Designing a nanobody against a DUF6922 domain-containing protein

The target is a DUF6922 domain-containing protein from Bacillota, possibly a single domain of it, and the binder is a 116-residue nanobody (VHH).

Target sequence: MKKTIPERFKIYFWDVNIDEIDLEKHKRFVIERILNYGDHQALFWLKENYDETMIKEAVKKSRNLTRKTARFWQAYFNLSEEEMRCFTKF

Starting nanobody: EVQLVESGGGLVQAGGSLRLFCAASGFTIGDYDVAWLRQAPGKRREWVALILIGGTTYYADSVKDRFTISRDNAKNTVSLQMNSLKPEDTAIYFCARRRSPGSALWGQGTQVTVSS

In silico complex, binder last:
């Protein structure tokens, strides 16, 4: 079955047409949004839908994480600043 | 007191262009994902475009390739360039950012009217 964003988490996607979000096509956006703004239940759901490797790649390659989120996941994955686009310039 | 103020609306002929501006005061606009939404008479508010804090952009299918959202951090503004306007684009346009889960900070809106 096609998975959609659970109703209880749609509040994190208030600013887009949620019917147009495809969990595979828009995986980076979904990961970024939940890491930035989601609660523990949203994070648990995220981990059920994306493996840790996908989440780690989003943390490394995203420029769209808040500073707080980027620092938390830097520590969680034991990443250097040079490995993360949120901390590299140009 | 945090505010968003939209401007740049007006009357334009079909096929024309218009540029809207969203000015932030009381906060740094680049720290937030910012969206443009619109509401036509008798219709519910619909999403138009989104710019993320890192500059990634997304568009509703109905405006894709005609509208461009951008941010000017030095001026603390987000803008929406609207090209190839159609009468169906007639609406009040609002910019918004997140305030809390399930809540947003909105501007007052700016009217765009596209005549045929």
């Amino acid at each position: 079955m096609k998975k959609t964003i659970p109703e209880r988490f749609k509040i994190y996607f208030w600013d887009v047409n949620i019917d147009e979000i495809d969990l595979e096509k828009h995986k980076r956006f979904v990961i970024e949004r939940i890491l930035n703004y989601g609660d523990h239940q949203a994070l648990f759901w995220l981990k059920e839908n994306y493996d840790e490797t996908m989440i780690k790649e989003a943390v490394k390659k995203s420029r769209n994480l808040t500073r707080k989120t980027a620092r938390f996941w830097q520590a969680y994955f034991n990443l250097s600043e040079e490995e993360m686009r949120c901390f590299t310039k140009f | 007191e945090v505010q968003l103020v939209e401007s740049g609306g007006g009357l334009v002929q079909a096929g024309g262009s218009l540029r809207l501006f969203c000015a932030a005061s009381g906060f740094t606009i680049g720290d937030y994902d910012v969206a443009w939404l619109r509401q036509a008479p008798g219709k519910r508010r619909e999403w138009v475009a989104l710019i993320l804090i890192g500059g990634t952009t997304y568009y509703a299918d109905s405006v894709k390739d005609r509208f461009t959202i951008s941010r000017d951090n030095a001026k603390n503004t987000v803008s929406l360039q609207m090209n190839s306007l159609k009468p169906e684009d007639t609406a009040i346009y609002f910019c918004a950012r997140r305030r809390s889960p399930g809540s947003a900070l909105w501007g007052q809106g700016t009217q765009v009217t596209v005549s045929s």

The target's site includes helix residues E20, F29, E32, R33, N36 and Y37, and loop residues W14 to N17 and R63 to T66. Numbering is sequential along each chain and follows no antibody scheme. All structures and binding outcomes here are predictions from modeled interfaces, not measurements. Every substitution is in the binder, and each trial is compared with the current lead, initially the starting nanobody.

1. Problem: T56 in CDR2 hydrogen-bonds to target N64. What does T56H do? Solution: It ranks far worse, and no reliable complex emerges. An imidazole ring may be too bulky to reproduce the bond made by the small threonine.

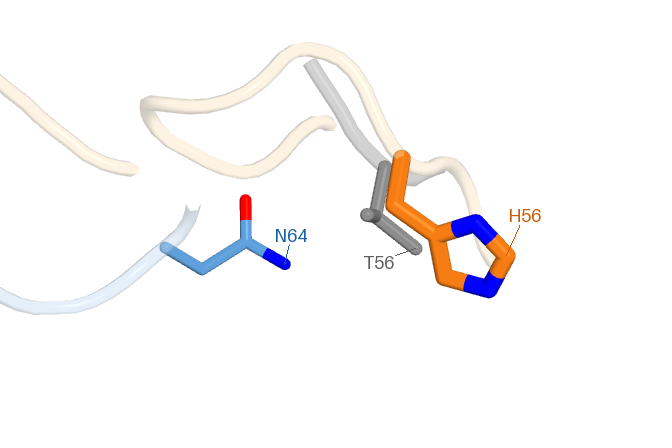
T56H beside target N64, with the old side chain gray, the new one orange and target residues blue. Only one of the repeated predictions is pictured each time, with dashes for its possible hydrogen bonds; only those that persist from model to model count as bonds in the text.

2. Problem: A35 in CDR1 only grazes target D15. How does A35S fare? Solution: It is predicted to improve binding and becomes the current lead. S35 rests against D15 and hydrogen-bonds to it, so the likely benefit is a hydroxyl partner for the aspartate at little cost in space.

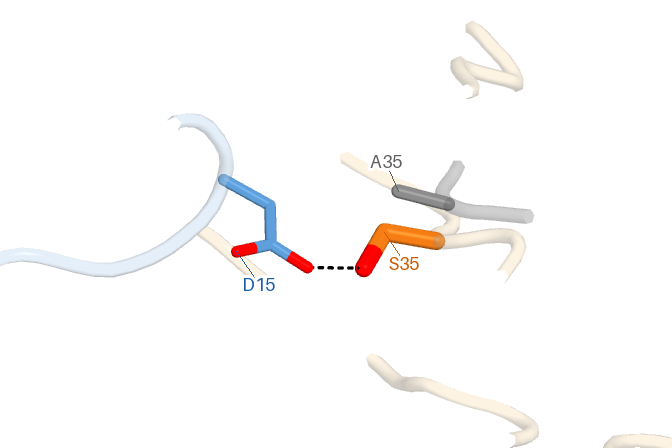
A35S beside target D15.

3. Problem: Y58 in CDR2 lies against target F29, and R98 in CDR3 against target W14 and Y37. What follows from Y58A+R98Q? Solution: The pair underperforms badly in silico, leaving the binder's placement uncertain. Both side chains shrink, probably uncovering the target's aromatic rings, but their effects cannot be separated.

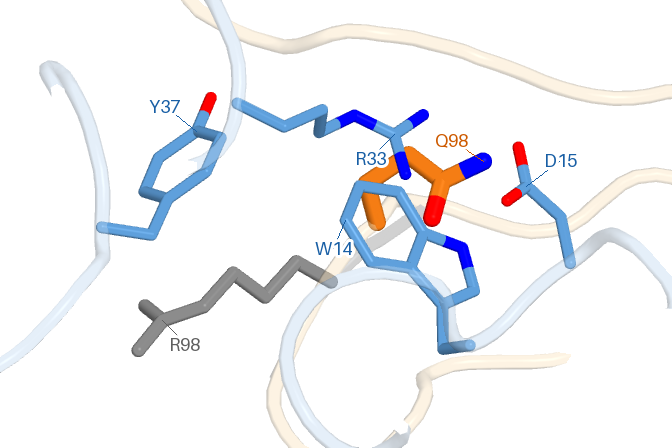
R98Q, overlaid on the earlier design's pose, with target W14, D15, R33 and Y37.

4. Problem: L52 in CDR2 contacts target F29 and N64, while R97 in CDR3 brushes target W14. How does L52M+R97K compare? Solution: It ranks about level, so the lead stands. Both new residues keep the old contacts, as might be expected when one stays hydrophobic and the other positive.

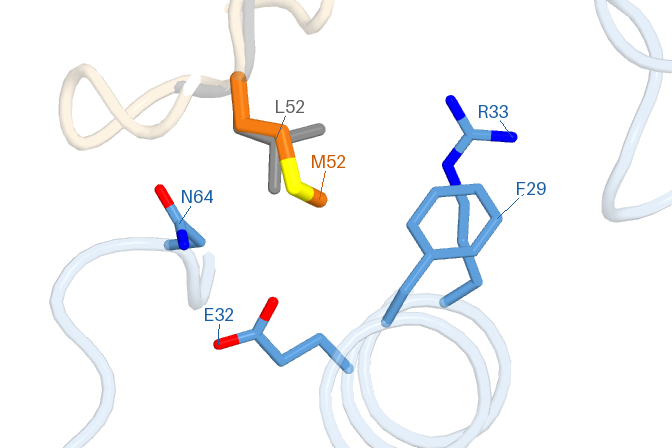
L52M with target F29, E32, R33 and N64.

5. Problem: The backbone of G54 in CDR2 hydrogen-bonds to target N64, and R97 skims target W14. What does G54A+R97E do? Solution: It ranks far worse and yields no dependable structure of the complex. Alanine may restrict a backbone shape that glycine allows, though the charge reversal could also be responsible.

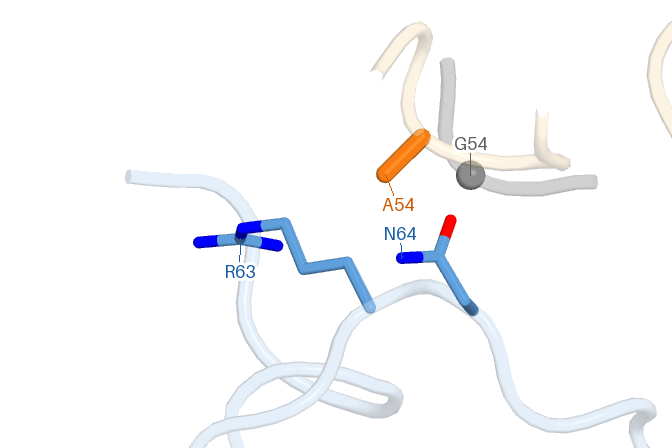
G54A beside target R63 and N64.

6. Problem: G54 bonds to target N64, and R98 leans on target W14 and Y37. How does G54D+R98M fare? Solution: It is predicted to impair binding severely, with no trustworthy docking. Either a side chain at 54 or the loss of arginine's charged, hydrogen-bonding tip could explain this.

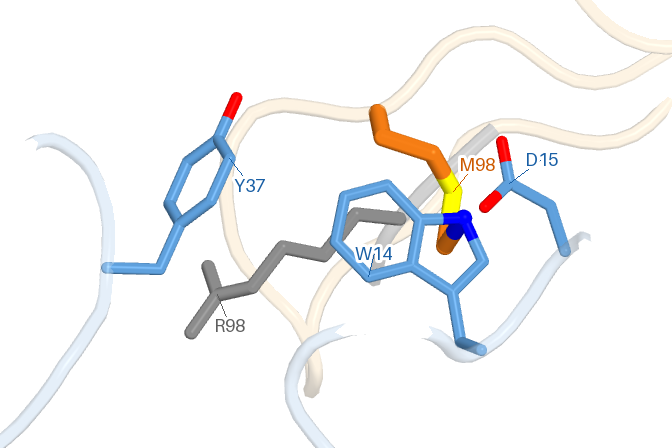
R98M with target W14, D15 and Y37.

7. Problem: D33 in CDR1 forms a salt bridge with target R33, and A104 in CDR3 touches target W14. What follows from D33E+A104I? Solution: The pair outperforms the lead in silico and replaces it. E33 keeps the bridge and also lies against target R33 and Y37, while I104 stays on W14. Binder L37 takes up contact with W14 as binder R98 loses it, and G54 gains a backbone bond to target R63. Longer side chains plausibly fill the interface more fully, though neither can be credited alone.

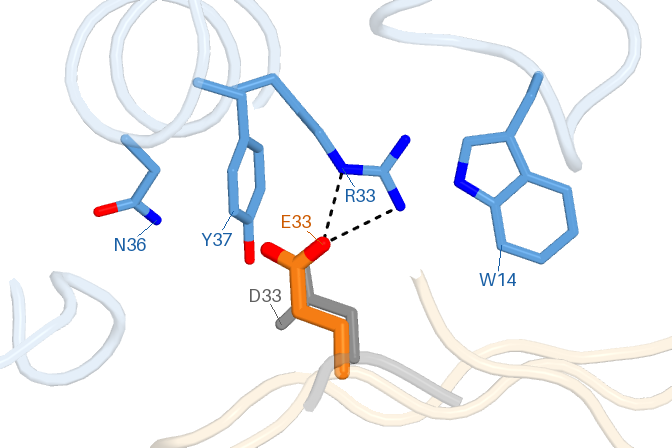
D33E with target W14, R33, N36 and Y37.

8. Problem: A96 in CDR3 sits against target W14. What does A96W do? Solution: The variant ranks far worse, and its position on the target is unresolved. A space that suits a methyl group probably cannot hold an indole ring.

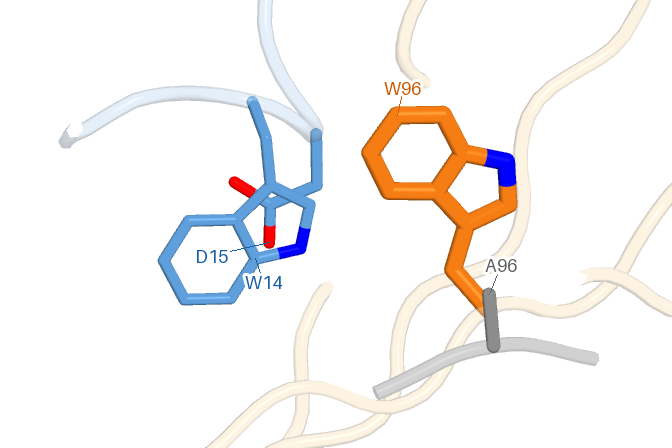
A96W beside target W14 and D15.

9. Problem: G54 now makes backbone hydrogen bonds with target R63 and N64. How does G54Y fare? Solution: It underperforms by a wide margin in silico, without a credible bound arrangement. Because the substitution comes alone, it suggests that this close backbone approach depends on glycine's small size or flexibility.

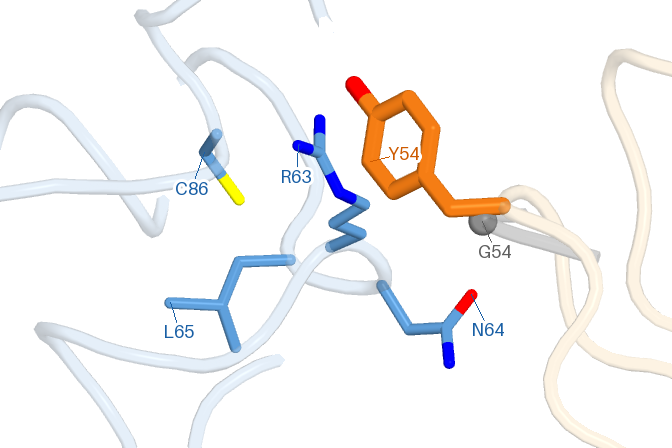
G54Y with target R63, N64, L65 and C86.

10. Problem: In CDR2, I53 contacts target N64 and T66, and Y58 covers target F29. How does I53L+Y58L compare? Solution: It ranks better and is carried forward. The leucines keep the same partners, while binder L37 leaves target W14 and binder R98 loses hydrogen bonds to the backbone of target I11 and Y12. These contacts do not explain the gain, and either substitution could supply it.

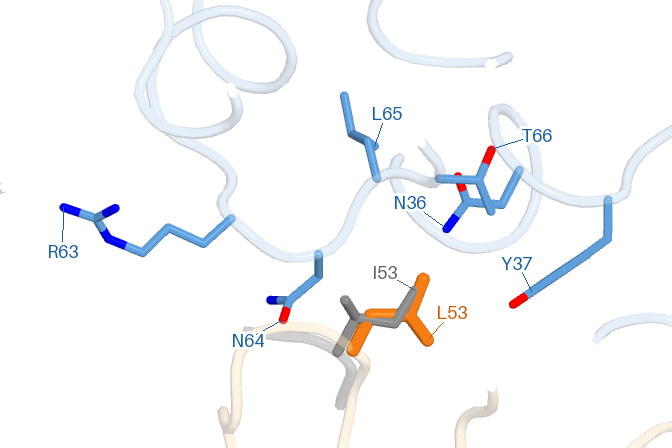
I53L with target N36, Y37 and R63 to T66.

11. Problem: L53 rests on target N64 and T66, and A96 on target W14. What follows from L53Y+A96K? Solution: Predicted binding is greatly impaired. Yet Y53 additionally reaches target L65, and K96 bonds to the backbone of W14 and touches target D15. Crowding or partial burial of the lysine's charge may outweigh these added contacts.

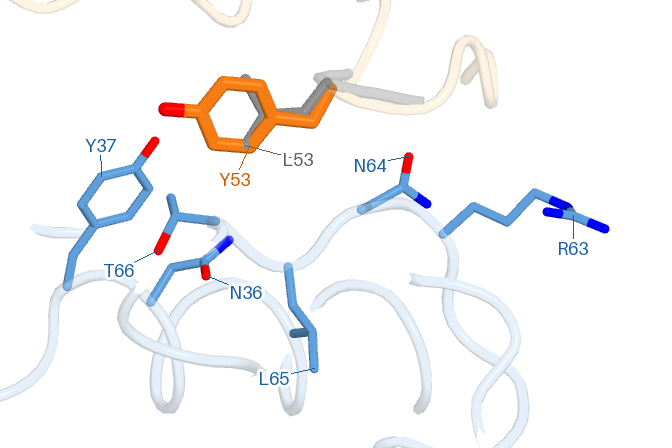
L53Y with target N36, Y37 and R63 to T66.

12. Problem: L50 in CDR2 meets target F29, and G54 bonds to target R63 and N64. What does L50P+G54M do? Solution: It ranks far worse, and no convincing complex forms in the model. Proline may distort the strand leading into the loop, and methionine may crowd the backbone bonds.

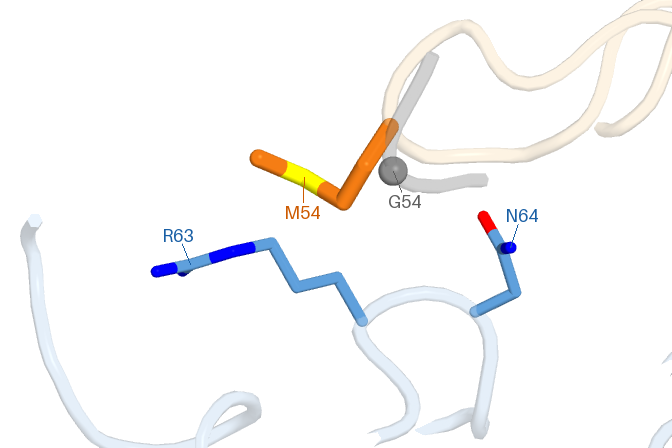
G54M beside target R63 and N64.

13. Problem: L53 touches target N64 and T66, whereas G102 in CDR3 has no consistent partner. How does L53G+G102A fare? Solution: In silico it underperforms heavily, with the docking left in doubt. Glycine removes the side chain lying on the target loop, although alanine could also alter the shape of CDR3.

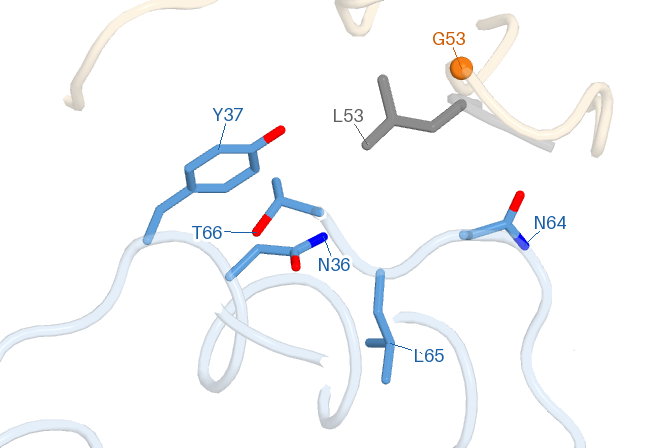
L53G, overlaid on the earlier design's pose, with target N36, Y37 and N64 to T66.

14. Problem: L52 lies against target F29 and N64. How does L52R compare? Solution: It ranks worse. R52 keeps both contacts and forms a salt bridge with target E32, but it also sits close to target R33. Repulsion there, or placing a charge beside F29, may cost more than the bridge returns.

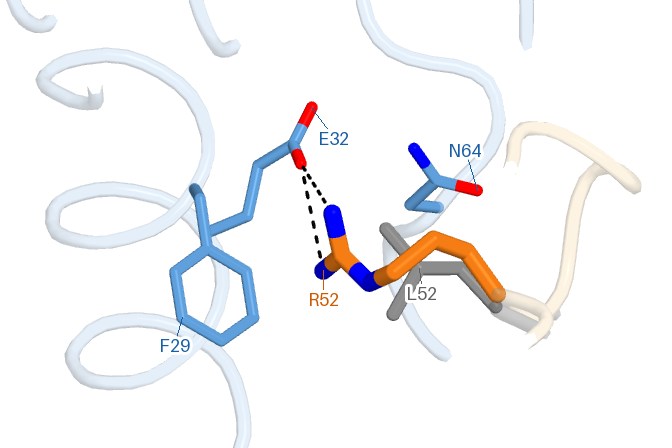
L52R with target F29, E32 and N64.

15. Problem: G54 bonds to target R63 and N64, and R97 lightly touches target W14. What follows from G54R+R97L? Solution: The pair is predicted to impair binding sharply. R54 keeps the bond to N64 but trades the backbone bond with R63 for a looser kind of contact, while L97 still only brushes W14. That lost bond may matter, though the two substitutions are not tested apart.

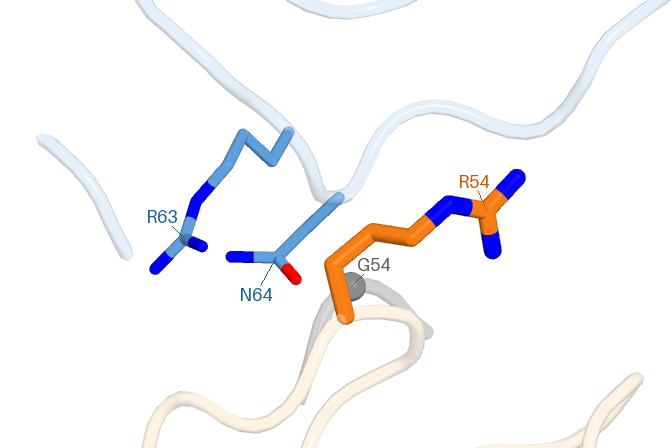
G54R beside target R63 and N64.

16. Problem: L53 contacts target N64 and T66, and T56 hydrogen-bonds to N64. What does L53E+T56K do? Solution: It ranks far worse, and the binder cannot be placed reliably. Two flexible, charged side chains probably substitute poorly for the compact, neutral ones around N64.

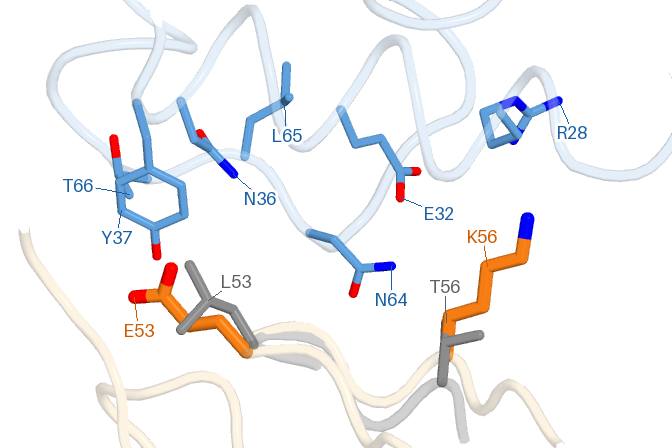
L53E+T56K with target residues including R28, E32, N64 and T66.

17. Problem: S35 hydrogen-bonds to target D15, and L53 meets target N64 and T66. How does S35H+L53R fare? Solution: It underperforms severely in silico and gives no dependable binding geometry. Histidine may overfill the space by D15, or arginine may suit leucine's niche poorly.

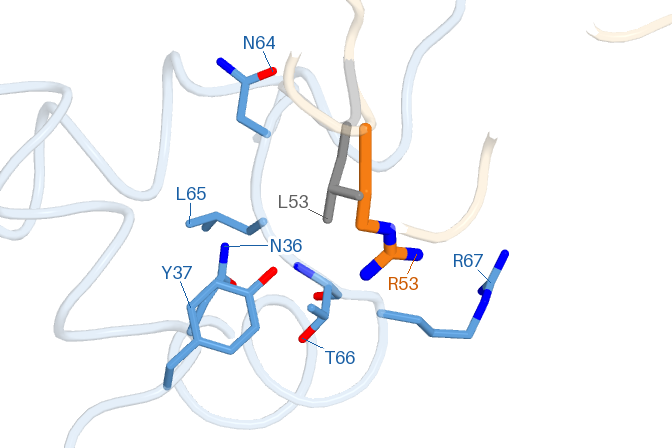
L53R, overlaid on the earlier design's pose, with target N36, Y37 and N64 to R67.

18. Problem: L50 touches target F29, and A96 touches target W14. How does L50F+A96V compare? Solution: It is predicted to impair binding. F50 contacts both F29 and target D15, but V96 leaves W14 and merely grazes D15. In the framework, binder W47 loses D15 and binder R44 gains a salt bridge with target D19, suggesting that the extra bulk shifts the binder into a less favorable seat.

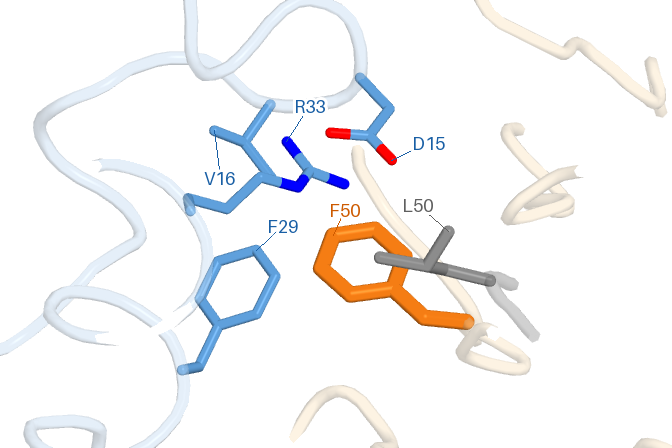
L50F with target D15, V16, F29 and R33.

19. Problem: L53 spans target N64 and T66. What does L53W do? Solution: It ranks far worse. W53 keeps N64 but loses T66, so the broad ring probably fits this loop less well than a branched aliphatic chain.

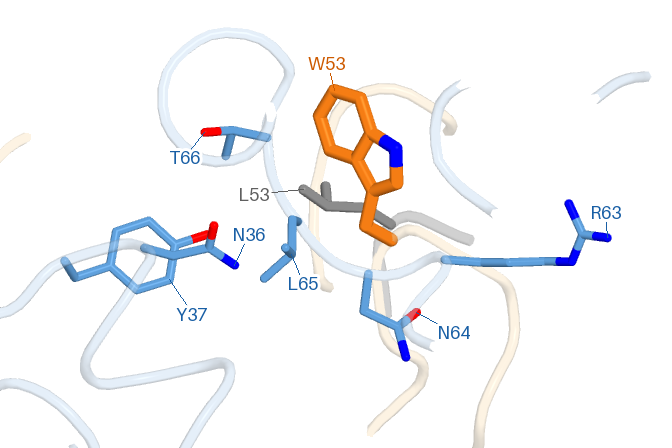
L53W with target N36, Y37 and R63 to T66.

The best design is the lead from trial 10, carrying D33E+A35S+I53L+Y58L+A104I. It ranks far better than the start, and its interface is predicted with confidence.

Final nanobody: EVQLVESGGGLVQAGGSLRLFCAASGFTIGDYEVSWLRQAPGKRREWVALILLGGTTLYADSVKDRFTISRDNAKNTVSLQMNSLKPEDTAIYFCARRRSPGSILWGQGTQVTVSS

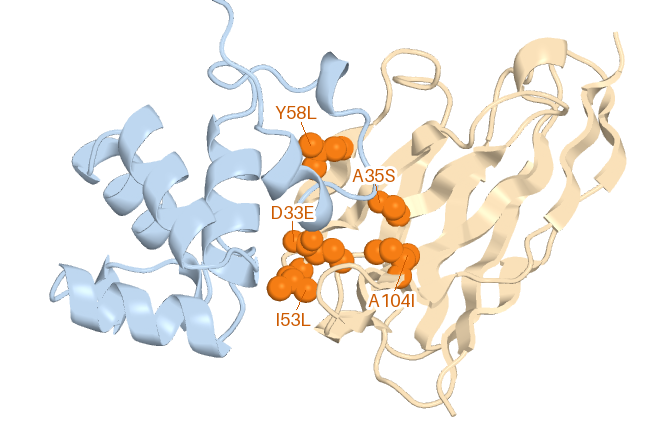
The final complex, with the target pale blue, the binder pale orange and side chains that differ from the start as orange spheres.

The predictions favor a binder that covers this target's aromatic residues with modest hydrophobic side chains: leucines at 50, 52 and 58 on target F29, and A96 and I104 on target W14. Methionine appears tolerated at 52. Binder R98 lies on target Y37, and framework W47 on target D15 and V16.

The favored polar partners are a serine at 35 for target D15, an acid at 33 for target R33, and a threonine at 56 for target N64. Along the target's R63 to T66 loop, the models prefer leucine or isoleucine at 53 and glycine at 54, whose backbone makes the hydrogen bonds. Every variant lacking that glycine ranks far worse, although only G54Y tests the position alone.

The predictions argue against large rings at 53, 54, 56 and 96, and against arginine at 52. Shrinking 53, 58 or 98 and adding charge at 53, 56 or 96 also look unfavorable, but that evidence comes only from paired substitutions.